# A minibinder against Paracoccus peptide deformylase

The site on Paracoccus peptide deformylase poses a problem of mixed chemistry. Flexible, positively charged arginines sit among nonpolar side chains and exposed backbone, much of it in loops. A binder has to accommodate charges, cover greasy patches and supply hydrogen-bond partners from one small scaffold.

Target sequence: MADEAAGRDGATRPTLPGLAPGRPRAILLAPDARLLQRCEPAGVLNAPAIREIVADLLASLPPRQGPGIAAPQIGRMYRIFVMAPHLAKGTPVVFIDPEILWRSDETDTRIEHCLSRPDKSCHVTRPVSIRLGWYDLYGRYHAELLEGPRARAAQHLADHLDGRLISET

Starting design, 87 residues: MSEEEKKEELREAIEEVKEVVREILEKTEDPDDKEILEELLEDVDKNYPIMAKNAEGYTEELRDLIDKYYKTGGDVEVLYEQLVVMF

This is the structural model for those sequences.
Amino acid sequence: MADEAAGRDGATRPTLPGLAPGRPRAILLAPDARLLQRCEPAGVLNAPAIREIVADLLASLPPRQGPGIAAPQIGRMYRIFVMAPHLAKGTPVVFIDPEILWRSDETDTRIEHCLSRPDKSCHVTRPVSIRLGWYDLYGRYHAELLEGPRARAAQHLADHLDGRLISET
Amino acid sequence: MSEEEKKEELREAIEEVKEVVREILEKTEDPDDKEILEELLEDVDKNYPIMAKNAEGYTEELRDLIDKYYKTGGDVEVLYEQLVVMF
């Protein structure tokens, strides 16, 4: 028997220290109208509400698939996304009220796939580097340079907060 | 090319990636890098259903991944991160 349980168990959902496990939520699929709407600032929420959304996002992200998940993809219309922990090794996972502050002139084109459009993949051209500002779960502000795959992931997820889905360029 | 031929080409590209990864794994001493490489081997198999829906596109991306790995000096974490964002 192949060791099908090794390293791919459904029990290995990502978690964060000090955050109670969330509930898996249905991933909204295009053409659900909520995917096409701009999300509200998360700053209007109290800390428990933000933590509940983050916990549910983590619980809803399939293990080791994709760059992450944005709140509108589970029907929570607030400007919050989480980057997949396996992509974000050694970097922040939770991005509250993120803003792209600067984009490089250099771009590249890569294939992307979206949980909300599971039957499509698209070649998407994006800046190779960005400066991203955001708040963490403790309310602290960060502004950092992101490059390569992490920059691409952040831009993909930030597009969801603006009601933009990937499309073939 | 027929859809079956495109899927066969995809399976070949997957094996090409896995071969490269296995060669790197045999030379790797860092336990963190070993873990990343083992996860990479699992993830290409796990995501075959996504890739098969666009076999031609993913074949190109996988072969480009290999070429870029060698051109960028062999950073294992970057290799893994580039793979992950495809899915």

All structures and changes in binding described here are computed predictions, not measurements.

Initially, binder helix 2 runs past target R64, Q65 and H113, helix 3 meets the target strand carrying R110 and I111, and helix 4 lies against target H86, L87 and P149. Each round makes substitutions in the binder and is compared with the reference, the best design up to that point.

## Helix 2 and the target's R64 loop

Round 1 makes N47→F, and the predicted binding outcome is a wash. Binder N47 only grazes target R64 and Q65, whereas the phenylalanine rests against Q65. Binder V84 also picks up target G66 and L87, but binder I50 loses Q65, so the ring may largely be trading one contact for another. The starting design remains the reference.

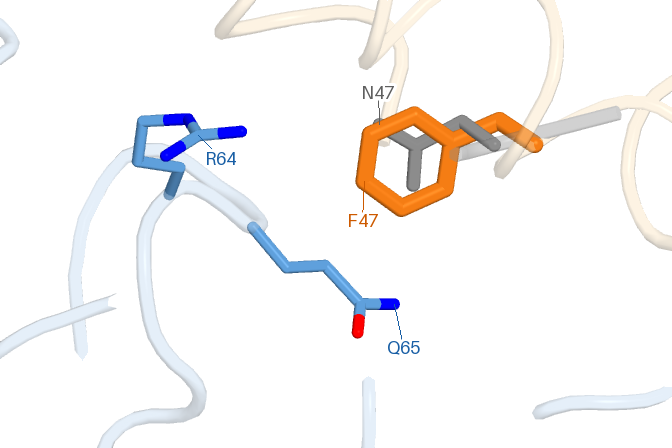
N47→F beside target R64 and Q65, with the old side chain gray, the new one orange and target residues blue. Each close-up shows one of several predicted models, with close polar atoms joined by dashes; the text follows the consensus of the predictions, so the two can differ.

Round 2 pairs E39→D with N47→F, and this binder is predicted to bind more strongly than the reference. Binder E39 simply lies against target R64, while D39 adds a salt bridge to it. F47 again takes over Q65 from binder I50. Since F47 alone is neutral, the aspartate probably makes the difference, its shorter arm placing the carboxylate better, although it is never tested without F47. Both substitutions carry forward.

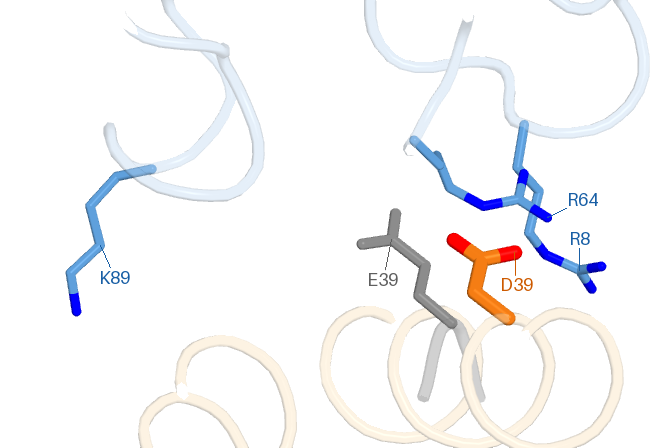
E39→D, with target R8, R64 and K89.

## The target's I111 strand and H86

In round 3, M86→N confers greatly diminished predicted binding. Binder M86, in helix 4, lies against target I111, and with asparagine the complex has no reliable modelled arrangement. A short polar amide is plausibly a poor replacement for a flexible nonpolar chain here, but there are no new contacts to confirm this. Methionine stays.

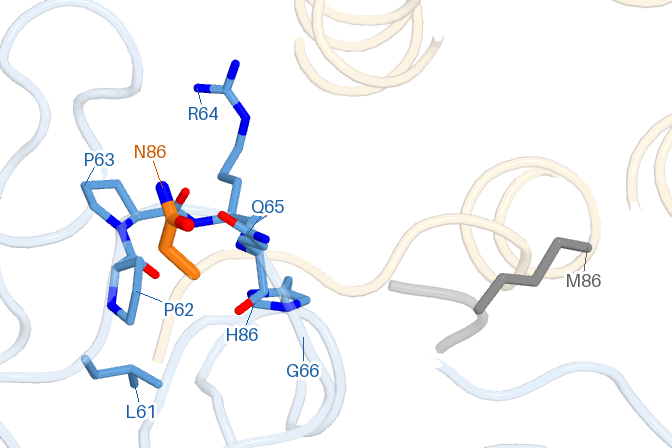
M86→N overlaid on the earlier design's pose, with target L61 through G66 and H86.

With I50→T and E61→M together in round 4, affinity will probably fall sharply. In the reference, binder I50 covers target H113. Binder E61 lies across target R110 and I111, forming a salt bridge with the former and a hydrogen bond to the backbone of the latter. The variant cannot be placed with confidence. Threonine offers less nonpolar surface and methionine lacks the carboxylate, so either could be responsible, and both are dropped.

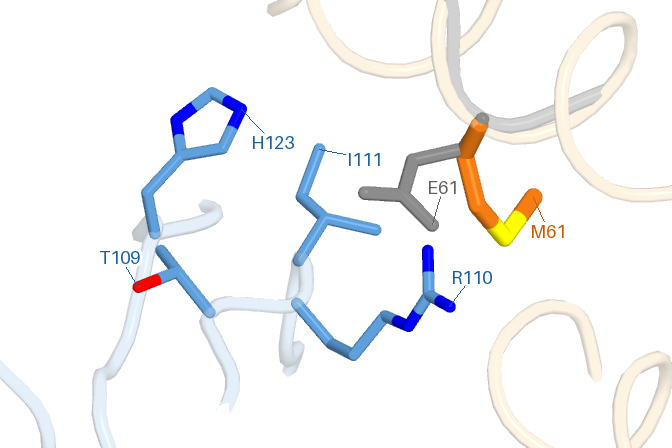
E61→M overlaid on the earlier design's pose, with target T109, R110, I111 and H123.

The predicted outcome for Y80→N in round 5 is a gain. Binder Y80 leans on target H86, while the smaller asparagine hydrogen-bonds to that residue's backbone. A directed polar bond seems to suit this spot better than aromatic bulk. Elsewhere, the hydrogen bond to target S121 passes from binder N54 to Y58, and binder E61 stops packing against target R110. Binder M86 also loses target I111, so that contact alone is unlikely to explain round 3. N80 joins the reference.

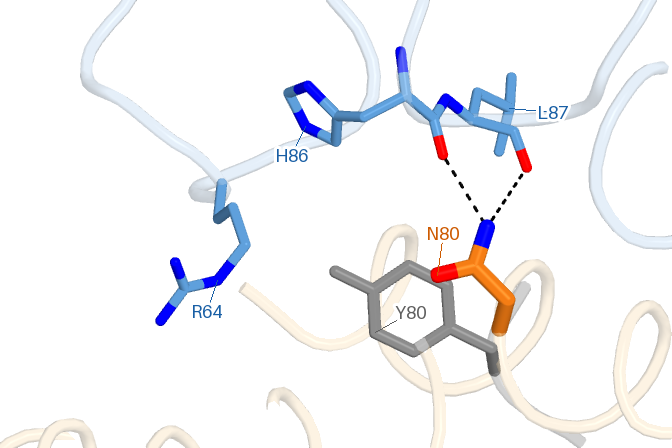
Y80→N, with target R64, H86 and L87.

## Around target H113 and S121

Round 6 evaluates N54→D, and the binder is expected to bind more weakly than the reference. Binder N54, in the loop after helix 2, sits against target I111, whereas aspartate only skims I111 and H123. The backbone hydrogen bond from binder F87 to target H113 also disappears. A charge may be less comfortable than a neutral amide beside isoleucine, and N54 is retained.

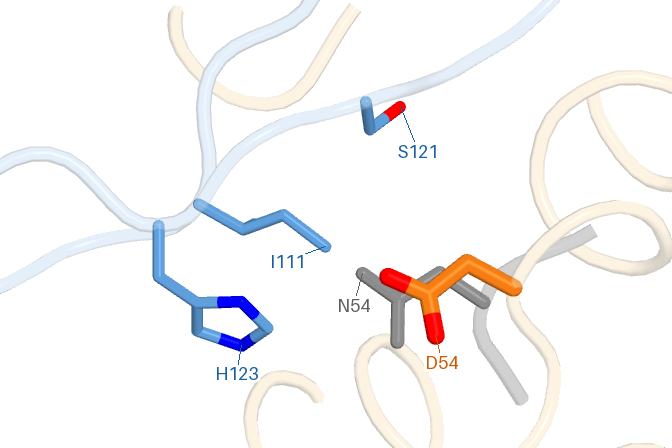
N54→D, with target I111, S121 and H123.

Judged against the reference, I50→F in round 7 greatly weakens predicted binding. Isoleucine fits against target H113, but phenylalanine yields no dependable model of the complex. The rigid ring may be too large for the space. Round 4 is compatible with a need for isoleucine's size and shape, though it does not isolate this position. I50 stays.

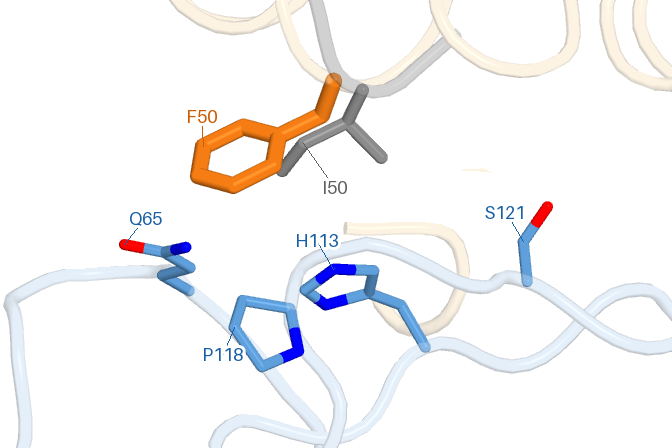
I50→F, with target Q65, H113, P118 and S121.

Round 8 combines Q82→E and F87→W, and affinity will probably increase. Binder Q82 is in marginal contact with target R110 and P149, while E82 settles against P149. W87 keeps the backbone hydrogen bond that F87 makes to target H113. Binder D43 and F47 now pack against target R64, and N54 takes target S121 back from Y58, although binder D64 loses its salt bridge to target R110. The benefit may come from better overall seating and cannot be assigned to either substitution. Both enter the reference.

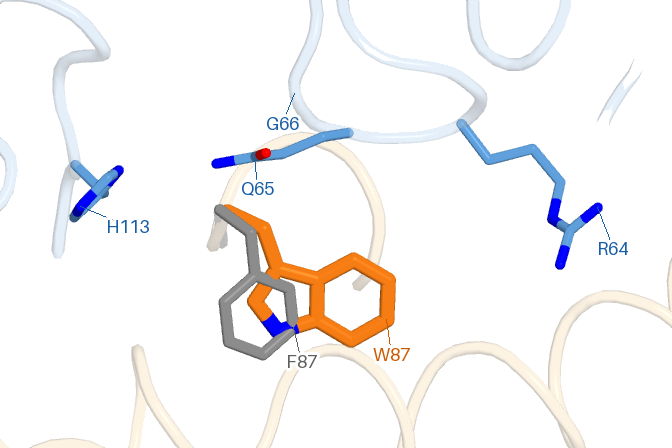
F87→W, with target R64, Q65, G66 and H113.

Round 9 returns to N54→D in this new background, and the predicted result is about even. Aspartate gives up the hydrogen bond to target S121 and again only brushes I111 and H123. Binder Y58 takes over S121, which may compensate. The terminal residue's backbone bond to target H113 is lost just as in round 6, so its loss does not explain the different outcomes. The reference keeps N54.

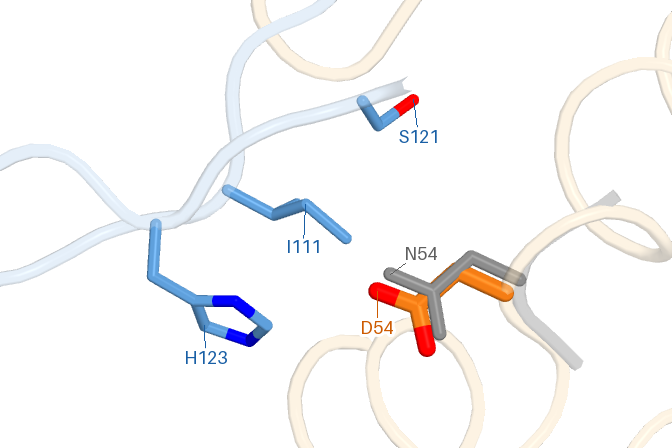
N54→D in the updated reference, with target I111, S121 and H123.

## Along binder helices 2 and 3

Round 10 evaluates L40→M, which is modelled to bind about as strongly as the reference. Neither side chain makes lasting contact with the target, so exchanging similar nonpolar residues at this helix 2 position presumably matters little. L40 remains.

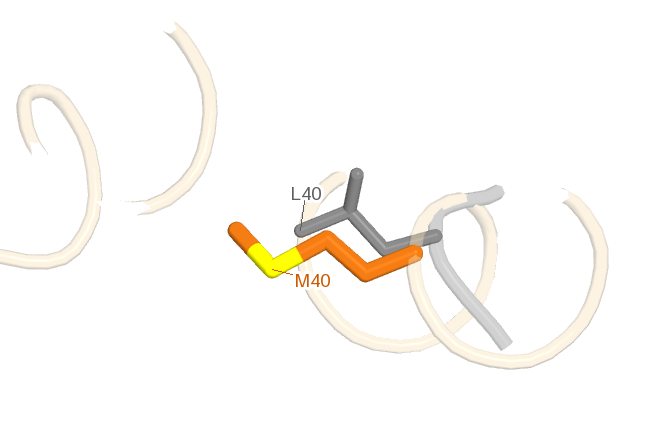
L40→M, with no target residue near enough to be drawn.

In round 11, E61→K brings a large drop in predicted binding. The binder's glutamate spans target R110 and I111 and accepts a hydrogen bond from the I111 backbone, while the lysine variant has no trustworthy placement. Lysine cannot accept that bond and brings positive charge next to an arginine. Methionine in round 4 also lacks the carboxylate, so a need for that group fits both results. E61 is kept.

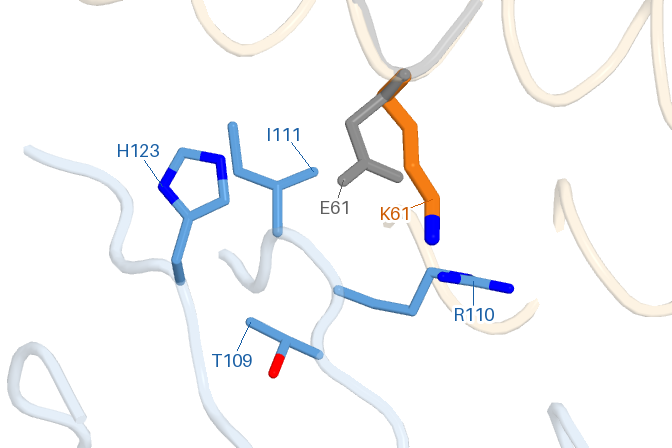
E61→K overlaid on the earlier design's pose, with target T109, R110, I111 and H123.

Given K46→R and E82→L in round 12, affinity is expected to decrease steeply. Binder K46 hydrogen-bonds to the backbone of target P63, with R64 already close by. Arginine bonds to the R64 backbone instead and approaches the positive charges of both target R8 and R64. Binder L82 loses the contact E82 has with target P149.

The binder also shifts: F47 leaves target R64 and Q65, and N80 loses target H86. New contacts along helix 4, including a salt bridge from E81 to target R110, apparently fail to compensate. Either substitution could drive the shift, and neither is kept.

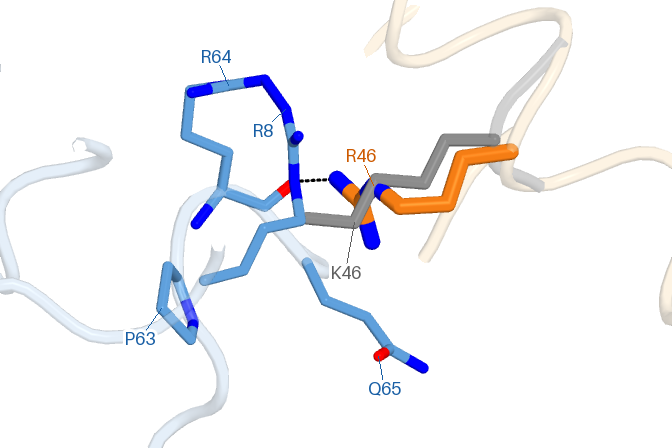
K46→R, with target R8, P63, R64 and Q65.

## The charged edges of the interface

For E81→D in round 13, the predicted outcome is a loss. Both acids lie against target L87 and P149 and form a salt bridge with R150, so the local contacts do not explain it. Binder V84 loses target L87, however, and binder K46 loses the backbone of target P63. Keeping the bridge with a shorter side chain may pull the binder out of position. E81 stays.

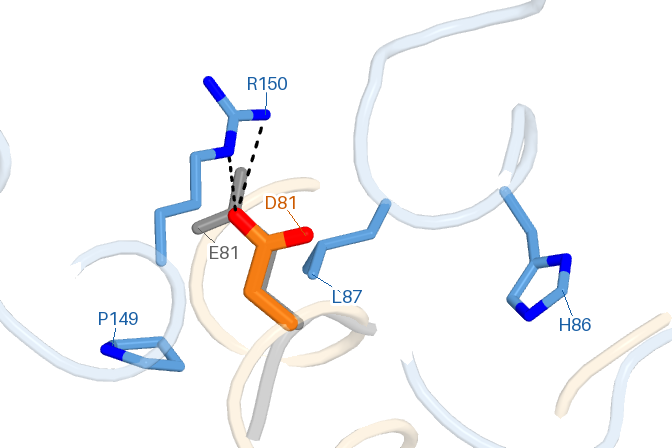
E81→D, with target H86, L87, P149 and R150.

Round 14 evaluates E82→D with W87→F, and this binder is predicted to bind more weakly. D82 trades packing on target P149 for a salt bridge with target R110. F87 preserves the backbone bond to target H113, but binder F47 slips off target R64. The result supports keeping E82 and W87 together without separating their contributions.

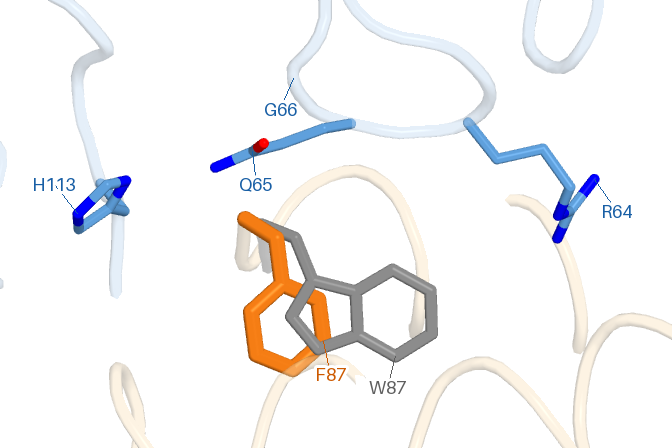
W87→F, with target R64, Q65, G66 and H113.

In round 15, K53→R with K68→V confers diminished predicted binding. Binder R53 rests against target D119 as lysine does. V68 removes a positive charge near target R110 but makes no steady contact of its own. Meanwhile binder E61 loses its bond to the target I111 backbone, and binder V84 loses target L87. These losses may outweigh any relief of repulsion, though neither substitution is isolated. Both lysines remain.

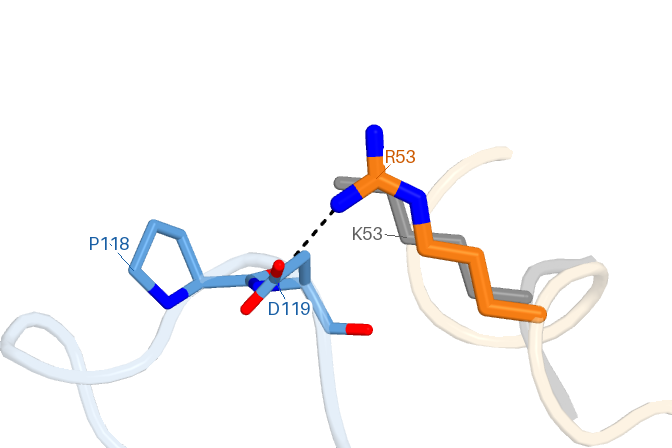
K53→R, with target P118 and D119.

## What the target asks of a binder

The best design is the one from round 8, carrying E39→D, N47→F, Y80→N, Q82→E and F87→W. Its interface is modelled with confidence, and its predicted binding is far better than the starting design's.

Final sequence: MSEEEKKEELREAIEEVKEVVREILEKTEDPDDKEILEDLLEDVDKFYPIMAKNAEGYTEELRDLIDKYYKTGGDVEVLNEELVVMW

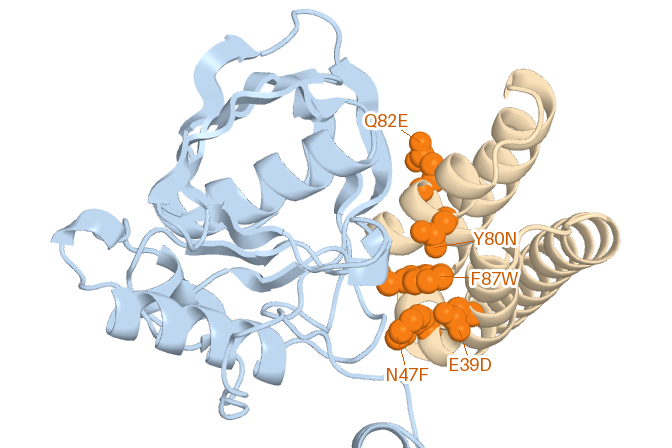
The final complex, with the target pale blue, the binder pale orange and side chains that differ from the start as orange spheres.

Around target R64, the predictions favor an acidic face on helix 2, made of binder D39, E42 and D43, with F47 alongside. D39's salt bridge is absent from the final model, so its exact role is uncertain. They also favor a compact nonpolar I50 against target H113, a glutamate at binder position 61 for the I111 backbone, and methionine at binder position 86.

On helix 4, the preferred residues are asparagine at 80 for the target H86 backbone, a full-length glutamate at 81 for target R150, and E82 together with the terminal W87. Binder V84 and V85 supply nonpolar packing, although neither is varied.

The predictions argue against a bulky ring at binder position 50, a positive charge at 61, a small polar residue at 86 and a shorter acid at 81. Aspartate at 54 is neutral at best. Adding a salt bridge or removing a like charge is no guarantee of improvement here, and the models favor changes that keep the binder seated across the whole site.